# Fitting a nanobody to a nucleotidyltransferase domain-containing protein

We begin with a nanobody that has no settled place on its target, a nucleotidyltransferase domain-containing protein from a Burkholderiales bacterium. The prediction cannot say with confidence how the two fit together. Every structure and outcome we discuss is computed, and nothing has been measured.

Here is the target: MTPSEALNLHREALRQLCRSYGFARPCVFGSVLTHTDTEDSDLDLLVESQDGTTLFTLAGLEQDAQVLTGVRVSVLTPGFLSPKYRDRVMRQAEPL

And here is the starting binder: QVQLQESGGGLVQPGGSLRLSCTASESISSFLVVGWYRQISGKERELVARIQIGSPPTDYSDSVKGRFTITRDNTKNTVYLQMNSLKRGDTAVYYCNALFIRGRRLKQIWGQGTQVTVSS

Backbone model:
């Protein structure tokens, strides 16, 4: 199953999961948006860091999202991206 | 604690029909996903059908498409699996499964299962 297929099935549930972690406006980016995703691709999520967000918070969301969707999920914040890559990702990202 | 109770299993001839019910101990409107899995003797548990919150596509395994239909009734806290055109290969224990959020964490629960036997 590709990340695009998983997103089509689980988009609303994934929104609610992100919200439960305190991320009000999760976004998708990467190969899902360009329709170049394969069964080896991650589902790439972008979330805004909040007070109390730690690496454990992000890892927990990644693991729960993988259980929910059945595909590998990568969760990033803008602050973890290099400035060059961040500008590109921020322009391409679309709301979950 | 959230509990799921399956019912509606039994013995049926090939070509027959059964309807399984899965009733939750609290409102299913807050569940992210509810579905049916089955375990054929000697095999691993496999997806049959699942339904997500909102108006998303219903997910069916290829082996049951066109024969089985999953529906939910929030007023009765119940999810149904209508099984038509049953085959001997559909003989299995059928389990209800739910995914929901409690305390910011994803929780998964299973029912105890109901036996479906298709035999002449």
């Amino acid at each position: 199953m590709t990340p695009s297929e998983a997103l089509n099935l689980h988009r609303e549930a994934l929104r609610q999961l992100c919200r439960s972690y305190g991320f009000a406006r999760p976004c998708v980016f990467g190969s899902v948006l360009t329709h170049t995703d394969t069964e080896d691709s991650d589902l790439d999520l972008l979330v805004e860091s909040q007070d109390g967000t730690t690496l454990f918070t992000l890892a927990g969301l990644e693991q729960d999202a993988q259980v929910l969707t059945g595909v590998r999920v990568s969760v990033l914040t803008p602050g973890f991206l290099s400035p060059k890559y961040r500008d590109r990702v921020m322009r391409q990202a679309e709301p979950l | 604690q959230v509990q799921l109770q399956e019912s509606g299993g039994g013995l049926v001839q090939p070509g027959g029909s059964l309807r399984l019910s899965c009733t939750a101990s609290e409102s299913i409107s807050s569940f992210l996903v509810v579905g049916w899995y089955r375990q054929i003797s000697g095999k691993e548990r496999e997806l049959v059908a699942r339904i997500q919150i909102g108006s998303p596509p219903t997910d069916y395994s290829d082996s049951v498409k066109g024969r089985f239909t999953i529906t939910r009734d929030n007023t009765k806290n119940t999810v149904y699996l209508q099984m038509n055109s049953l085959k001997r290969g559909d003989t299995a224990v059928y389990y209800c499964n739910a995914l929901f959020i409690r305390g910011r964490r994803l929780k998964q629960i299973w029912g105890q299962g109901t036996q479906v036997t298709v035999s002449s």

We number residues straight along each chain, without an antibody numbering scheme. In each round, a script makes one or more substitutions in the running best, and we compare the variant with it.

## The three binding loops

Round 1 makes R104N+L106V in the binder's CDR3 loop. Without a reliable starting pose, we cannot say what either old residue touches. The variant ranks worse, so we keep the starting design. Both side chains become shorter and a positive charge disappears, but the binder's position remains uncertain, leaving no contacts to explain the result.

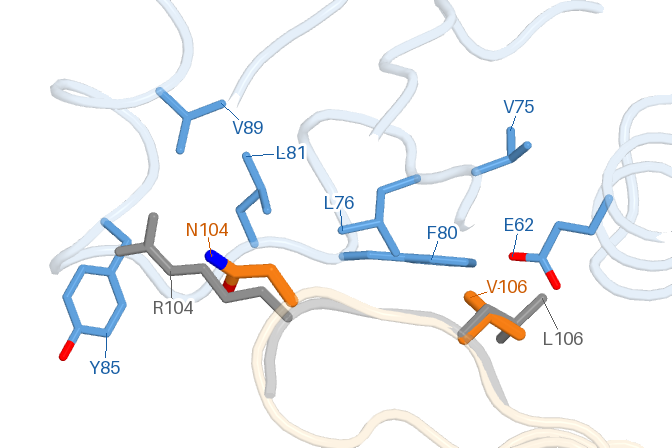
R104N+L106V, with the old binder laid onto the new pose, shows old side chains in gray, new ones in orange and target residues, including F80, L81 and Y85, in blue. In every panel, a dashed line is a polar contact in that particular model; some don't hold up in repeat predictions, and the text doesn't count them.

Round 2 tries G54V in CDR2, at a glycine with no assignable contacts. The predicted effect is positive, and this becomes the running best. We now have a credible pose, with V54 resting against E12 on a target helix. Valine probably helps by offering a nonpolar surface to the glutamate's carbon chain, and it may also stiffen the loop.

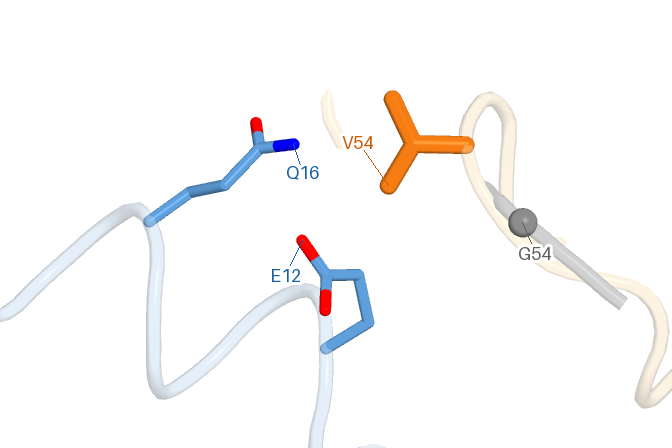
G54V is shown with target E12 and Q16.

In round 3 we have L32M+T58V. The binder's L32, in CDR1, lies against target A13 and Q16, while T58, in CDR2, grazes target L9. The pair comes out behind in the prediction and is dropped. The pose becomes uncertain again. Flexible methionine may fit the helix less snugly than leucine, or the threonine hydroxyl may matter, but we cannot separate the two.

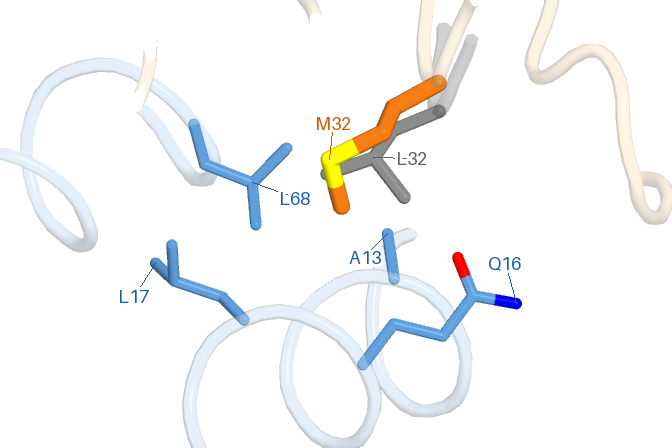
L32M appears beside target A13, Q16, L17 and L68.

Round 4 returns to CDR3 with R104F+L106H. R104 leans on target Y21. L106 sits against target D64, V67 and L68, and its backbone hydrogen-bonds to D64. This variant ranks far worse, and the running best stands. No dependable pose emerges. Polar histidine may be a poor partner for the target's valine and leucine, although the phenylalanine could also contribute.

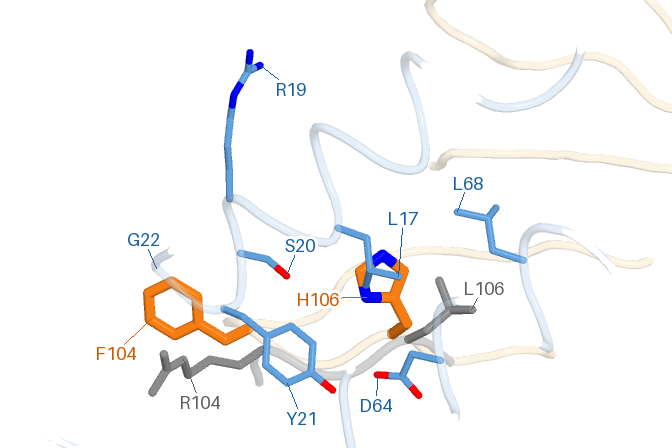
R104F+L106H is laid onto the earlier design's pose, near target S20, Y21, D64 and L68.

## Around target L9, H10 and E12

Round 5 puts glycines into CDR2 with S55G+P57G. Beforehand, S55 only brushes target E12, and P57 skims target N8 and L9. The variant is superior by the score, so both substitutions go forward. The glycines themselves make only faint contact, G55 with E12 and G57 with L9, but the binder's Q52 now settles against L9. Perhaps a freer backbone lets neighboring residues approach the helix, though neither substitution is tested alone.

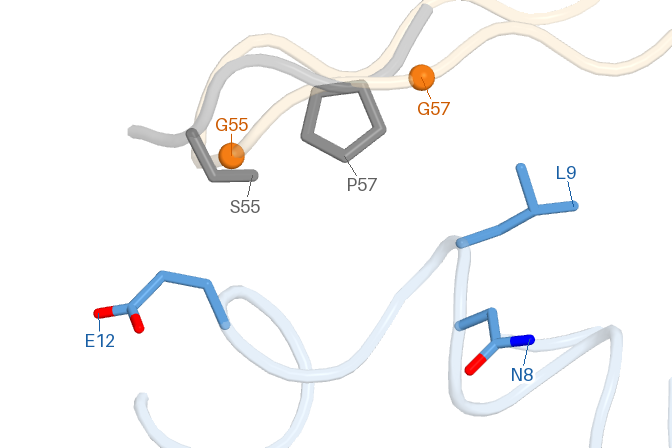
S55G+P57G is shown alongside target N8, L9 and E12.

Round 6 is V33A in CDR1, where the valine lightly touches target H10 and L68. The substitution is predicted to weaken binding, and valine stays. Alanine makes no consistent target contact, and the binder's Q52 loses its packing against L9. So V33 may do more to support the surrounding loops than its slight contacts suggest.

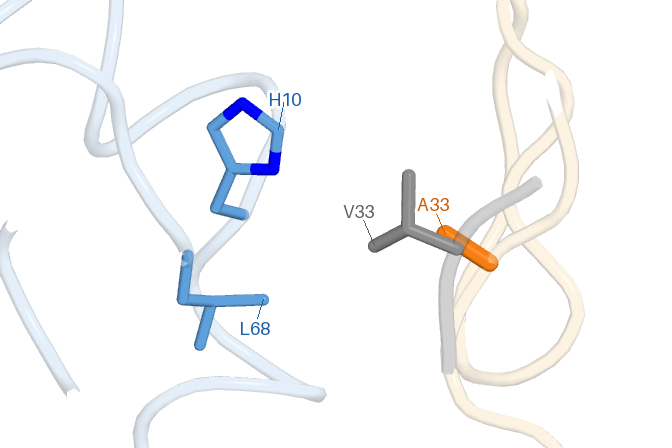
V33A is drawn with target H10 and L68.

Round 7 tests V54H in CDR2. At this stage the valine lies against both E12 and Q16 of the target. The predicted effect is strongly negative, and we keep V54. The binder can no longer be placed reliably. A plausible reading is that the larger, polar ring does not fit where a compact nonpolar group does.

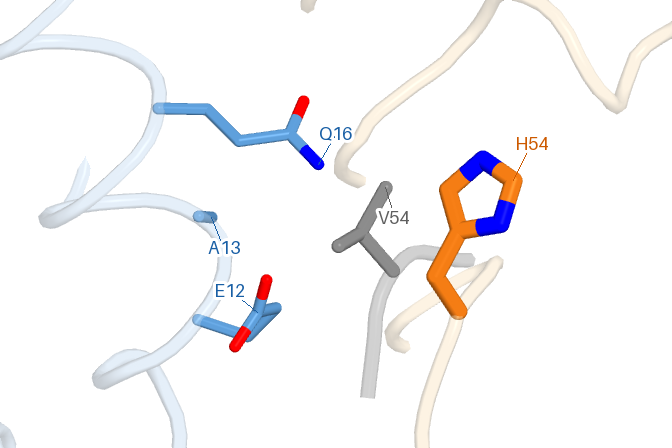
V54H is overlaid on the earlier design's pose beside target E12, A13 and Q16.

For round 8, the substitution is R50Y, also in CDR2. The arginine makes glancing contact with target M1, H10, L68, T69 and G70. Tyrosine comes out far behind in the prediction, so R50 remains. There is no trustworthy pose to inspect, but a flexible arginine may follow this junction of helices and loops in a way that a rigid ring cannot.

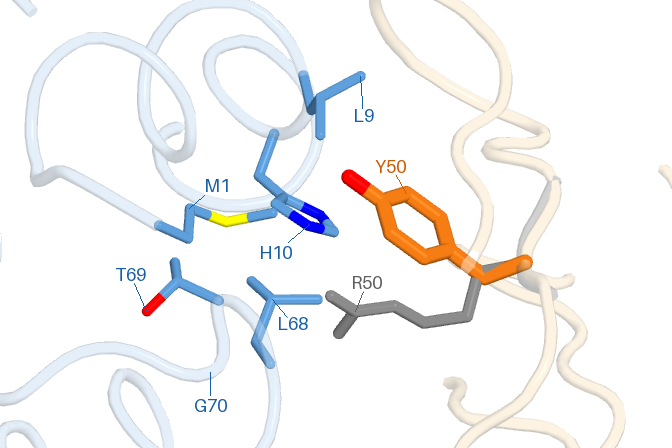
R50Y is laid onto the earlier design's pose among target M1, L9, H10, L68, T69 and G70.

Round 9 brings Q52D. This CDR2 glutamine rests against target L9 and H10 and hydrogen-bonds to H10. The variant ranks better and becomes the running best. Aspartate keeps the hydrogen bond and packing with H10 while letting go of L9. Elsewhere, binder L32 trades target Q16 for L68, and binder V54 gains A13. A carboxylate is a good hydrogen-bond acceptor for histidine, and the shorter side chain may let the neighboring loops seat more closely.

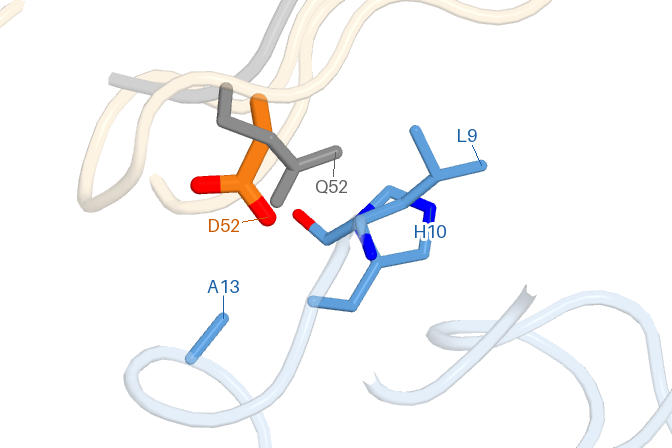
Q52D appears with target L9, H10 and A13.

Round 10 makes D59V at the end of CDR2, where the aspartate lies against target L9. The ranking is essentially unchanged, and we stay with D59. Valine also meets L9, while binder V54 loses its contact with Q16. Apparently this contact with L9 does not need a negative charge.

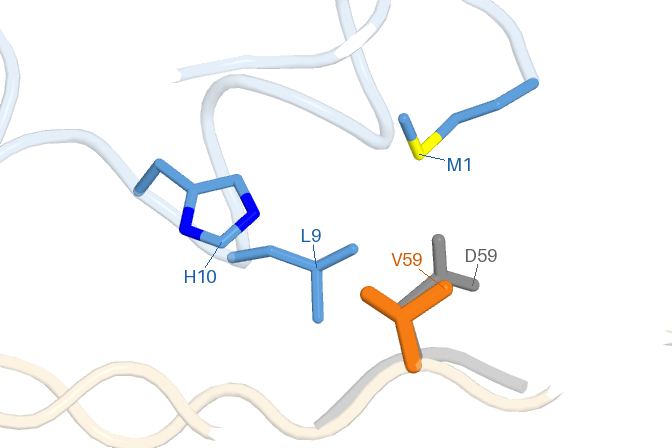
D59V is shown near target M1, L9 and H10.

Round 11 tries V54A, at the CDR2 valine that now spans target E12, A13 and Q16. The variant is far inferior by the score and is set aside. Alanine still reaches E12 and A13, but not Q16. That loss alone is an unlikely explanation, since the same contact disappears without cost in round 10. More probably, alanine buries too little surface against the helix.

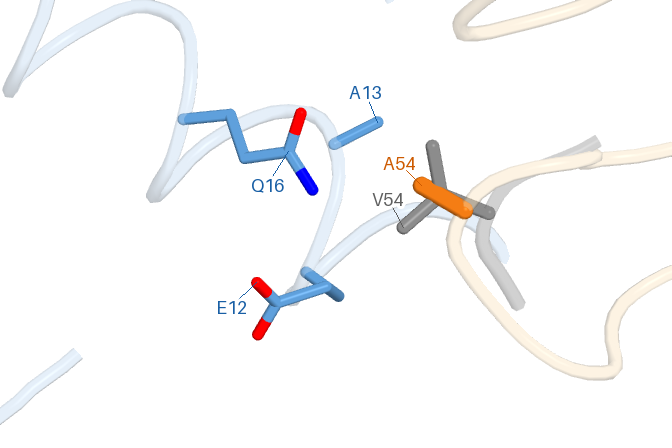
V54A is drawn beside target E12, A13 and Q16.

## Across the helical face, from L9 to Y21 and L68

Round 12 combines V54W+T58L+L99V. In CDR2, V54 covers target E12, A13 and Q16, and T58 just reaches L9. In CDR3, L99 nestles against target V67 and L68. The combination is predicted to weaken binding greatly, and none of it is kept. The pose is unresolved. Tryptophan may crowd the helix, as histidine might, but a shortened residue 99 or a bulkier residue 58 could also be responsible.

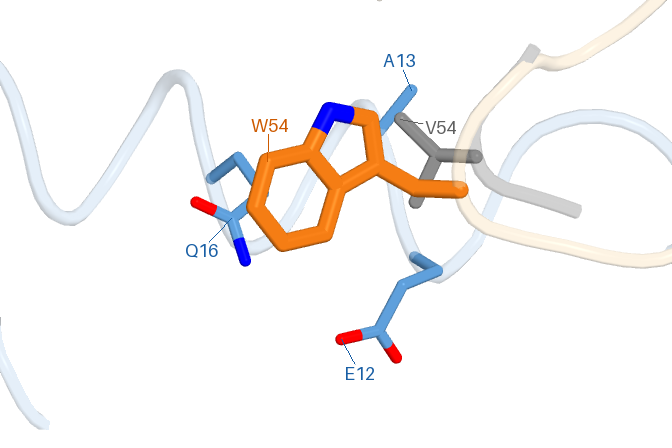
V54W is shown with target E12, A13 and Q16.

Round 13 makes G55S+P56D+R104G. In CDR2, neither G55 nor P56 has a lasting target contact, while in CDR3 the backbone of R104 hydrogen-bonds to target S20. The variant comes out ahead in the prediction, and all three substitutions carry forward.

The restored S55 now hydrogen-bonds to the backbone of target L9, D56 finds no regular partner, and G104 keeps the backbone bond to S20, which needs no side chain. Binder D59 gains target M1, V54 loses Q16, and R105 gives up its hydrogen bond to Y21 and its salt bridge with D64. Serine may be useful now because the loop around it has changed since round 5, but we cannot credit any single substitution.

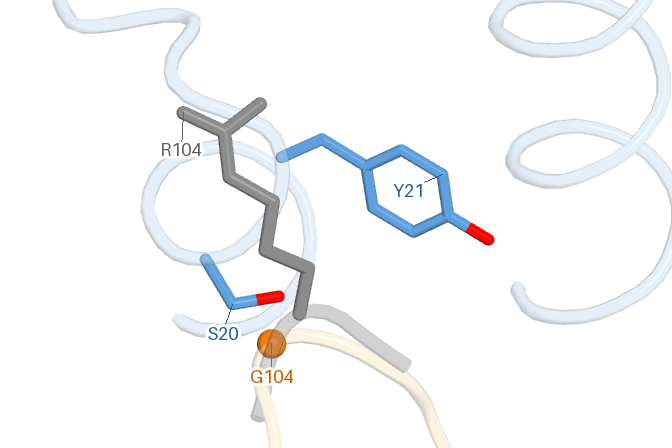
R104G appears next to target S20 and Y21.

Round 14 tests G104N+L106K in CDR3. G104 has its backbone bond to target S20, and L106 lies against target D64 and V67, with a backbone bond to D64. The predicted effect is sharply negative, so the running best holds. No convincing pose remains. We might expect lysine to pair with D64, yet every variant that replaces L106 falls behind. That suggests leucine's shape and nonpolar character matter, with the caution that position 104 changes each time too.

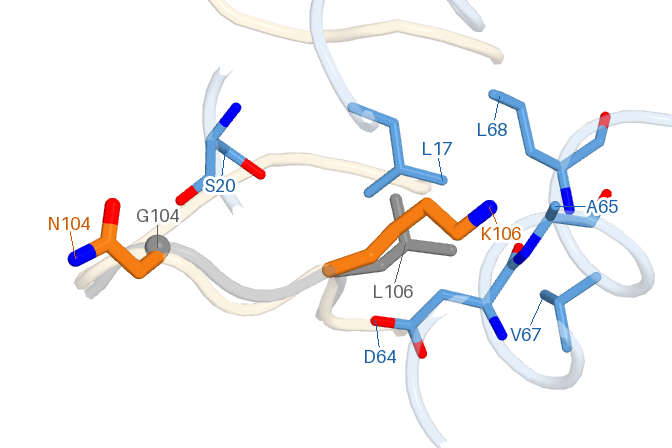
G104N+L106K is placed on the earlier design's pose, near target S20, D64, V67 and L68.

Round 15 is V33H, at the CDR1 valine that skims target H10 and L68. It ranks far worse, and we retain valine. Histidine does hydrogen-bond to H10, and it presses against both H10 and L68. However, binder R50 loses its hydrogen bond to the L68 backbone, D59 leaves M1, and L106 loses its backbone bond to D64. The ring may wedge the surfaces apart, gaining local contacts at the expense of others. With alanine also unfavorable, this position seems to call for an intermediate size.

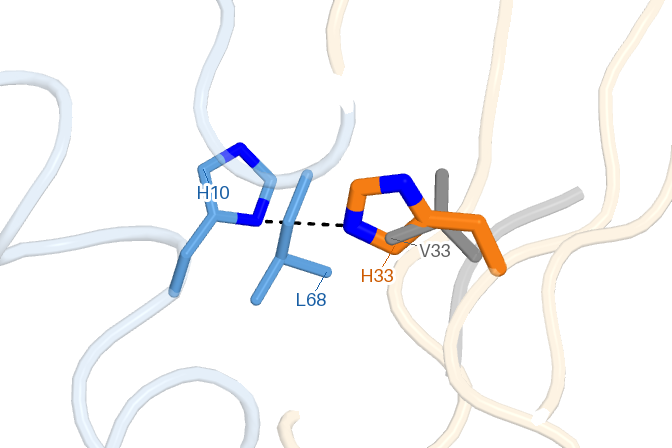
V33H is shown beside target H10 and L68.

Round 16 makes G104T+R105N in CDR3, where G104 bonds through its backbone to target S20 and R105 rests on target Y21. The two designs come out about level, and the running best stays. T104 preserves the S20 bond and meets Y21, N105 only grazes Y21 and D64, and binder L106 gains L68. The added packing may offset what is lost with the arginine.

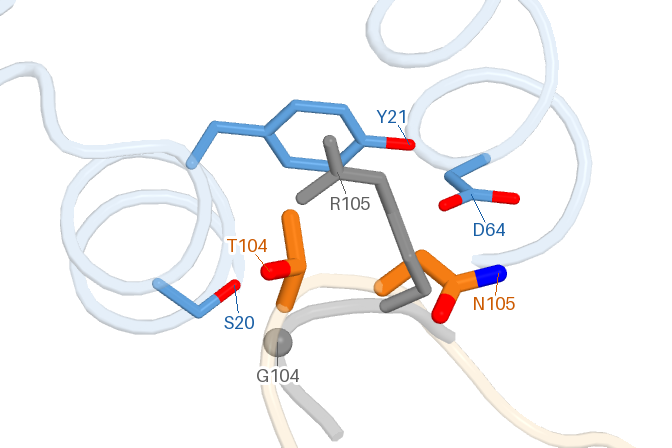
G104T+R105N is drawn with target S20, Y21 and D64.

## The whole interface

The best design overall is the one from round 13. It differs from the start by Q52D+G54V+P56D+P57G+R104G, with position 55 back at serine. It ranks far better than the starting design, and its interface is predicted with confidence.

Here is its sequence: QVQLQESGGGLVQPGGSLRLSCTASESISSFLVVGWYRQISGKERELVARIDIVSDGTDYSDSVKGRFTITRDNTKNTVYLQMNSLKRGDTAVYYCNALFIRGGRLKQIWGQGTQVTVSS

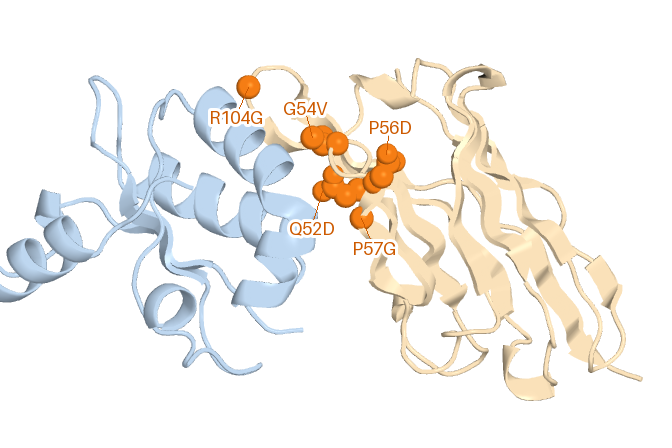
The final complex has the target in pale blue and the binder in pale orange, with side chains that differ from the start as orange spheres.

So what does this target want from a binder? Along the target helix from L9 to A13, the predictions favor a compact, branched nonpolar residue at binder position 54 and a short hydrogen-bond acceptor at 52. Valine against E12 and A13, and aspartate against H10, each have the support of a single substitution. Nearby, binder S55 bonds to the L9 backbone, and position 59 accepts either aspartate or valine.

At target V67 and L68, the favored design supplies leucines. Binder L32 bridges A13 and L68, L99 covers V67 and L68, and L106 meets D64 and V67, although these are only ever changed alongside other residues. Binder I101 lies along target Q16, L17 and S20, and R105 rests on Y21. Hydrogen bonds surround this packing, from binder R50 to the L68 backbone and from the backbones of 104 and 106 to S20 and D64. Positions 104 and 105 appear to tolerate some variety.

The predictions argue against rings at binder positions 33, 50 and 54, against trimming either V33 or V54 to alanine and, less certainly, against replacing the interface leucines. They favor side chains sized to let all three loops sit on the helices together, even where a larger residue would make more contacts of its own.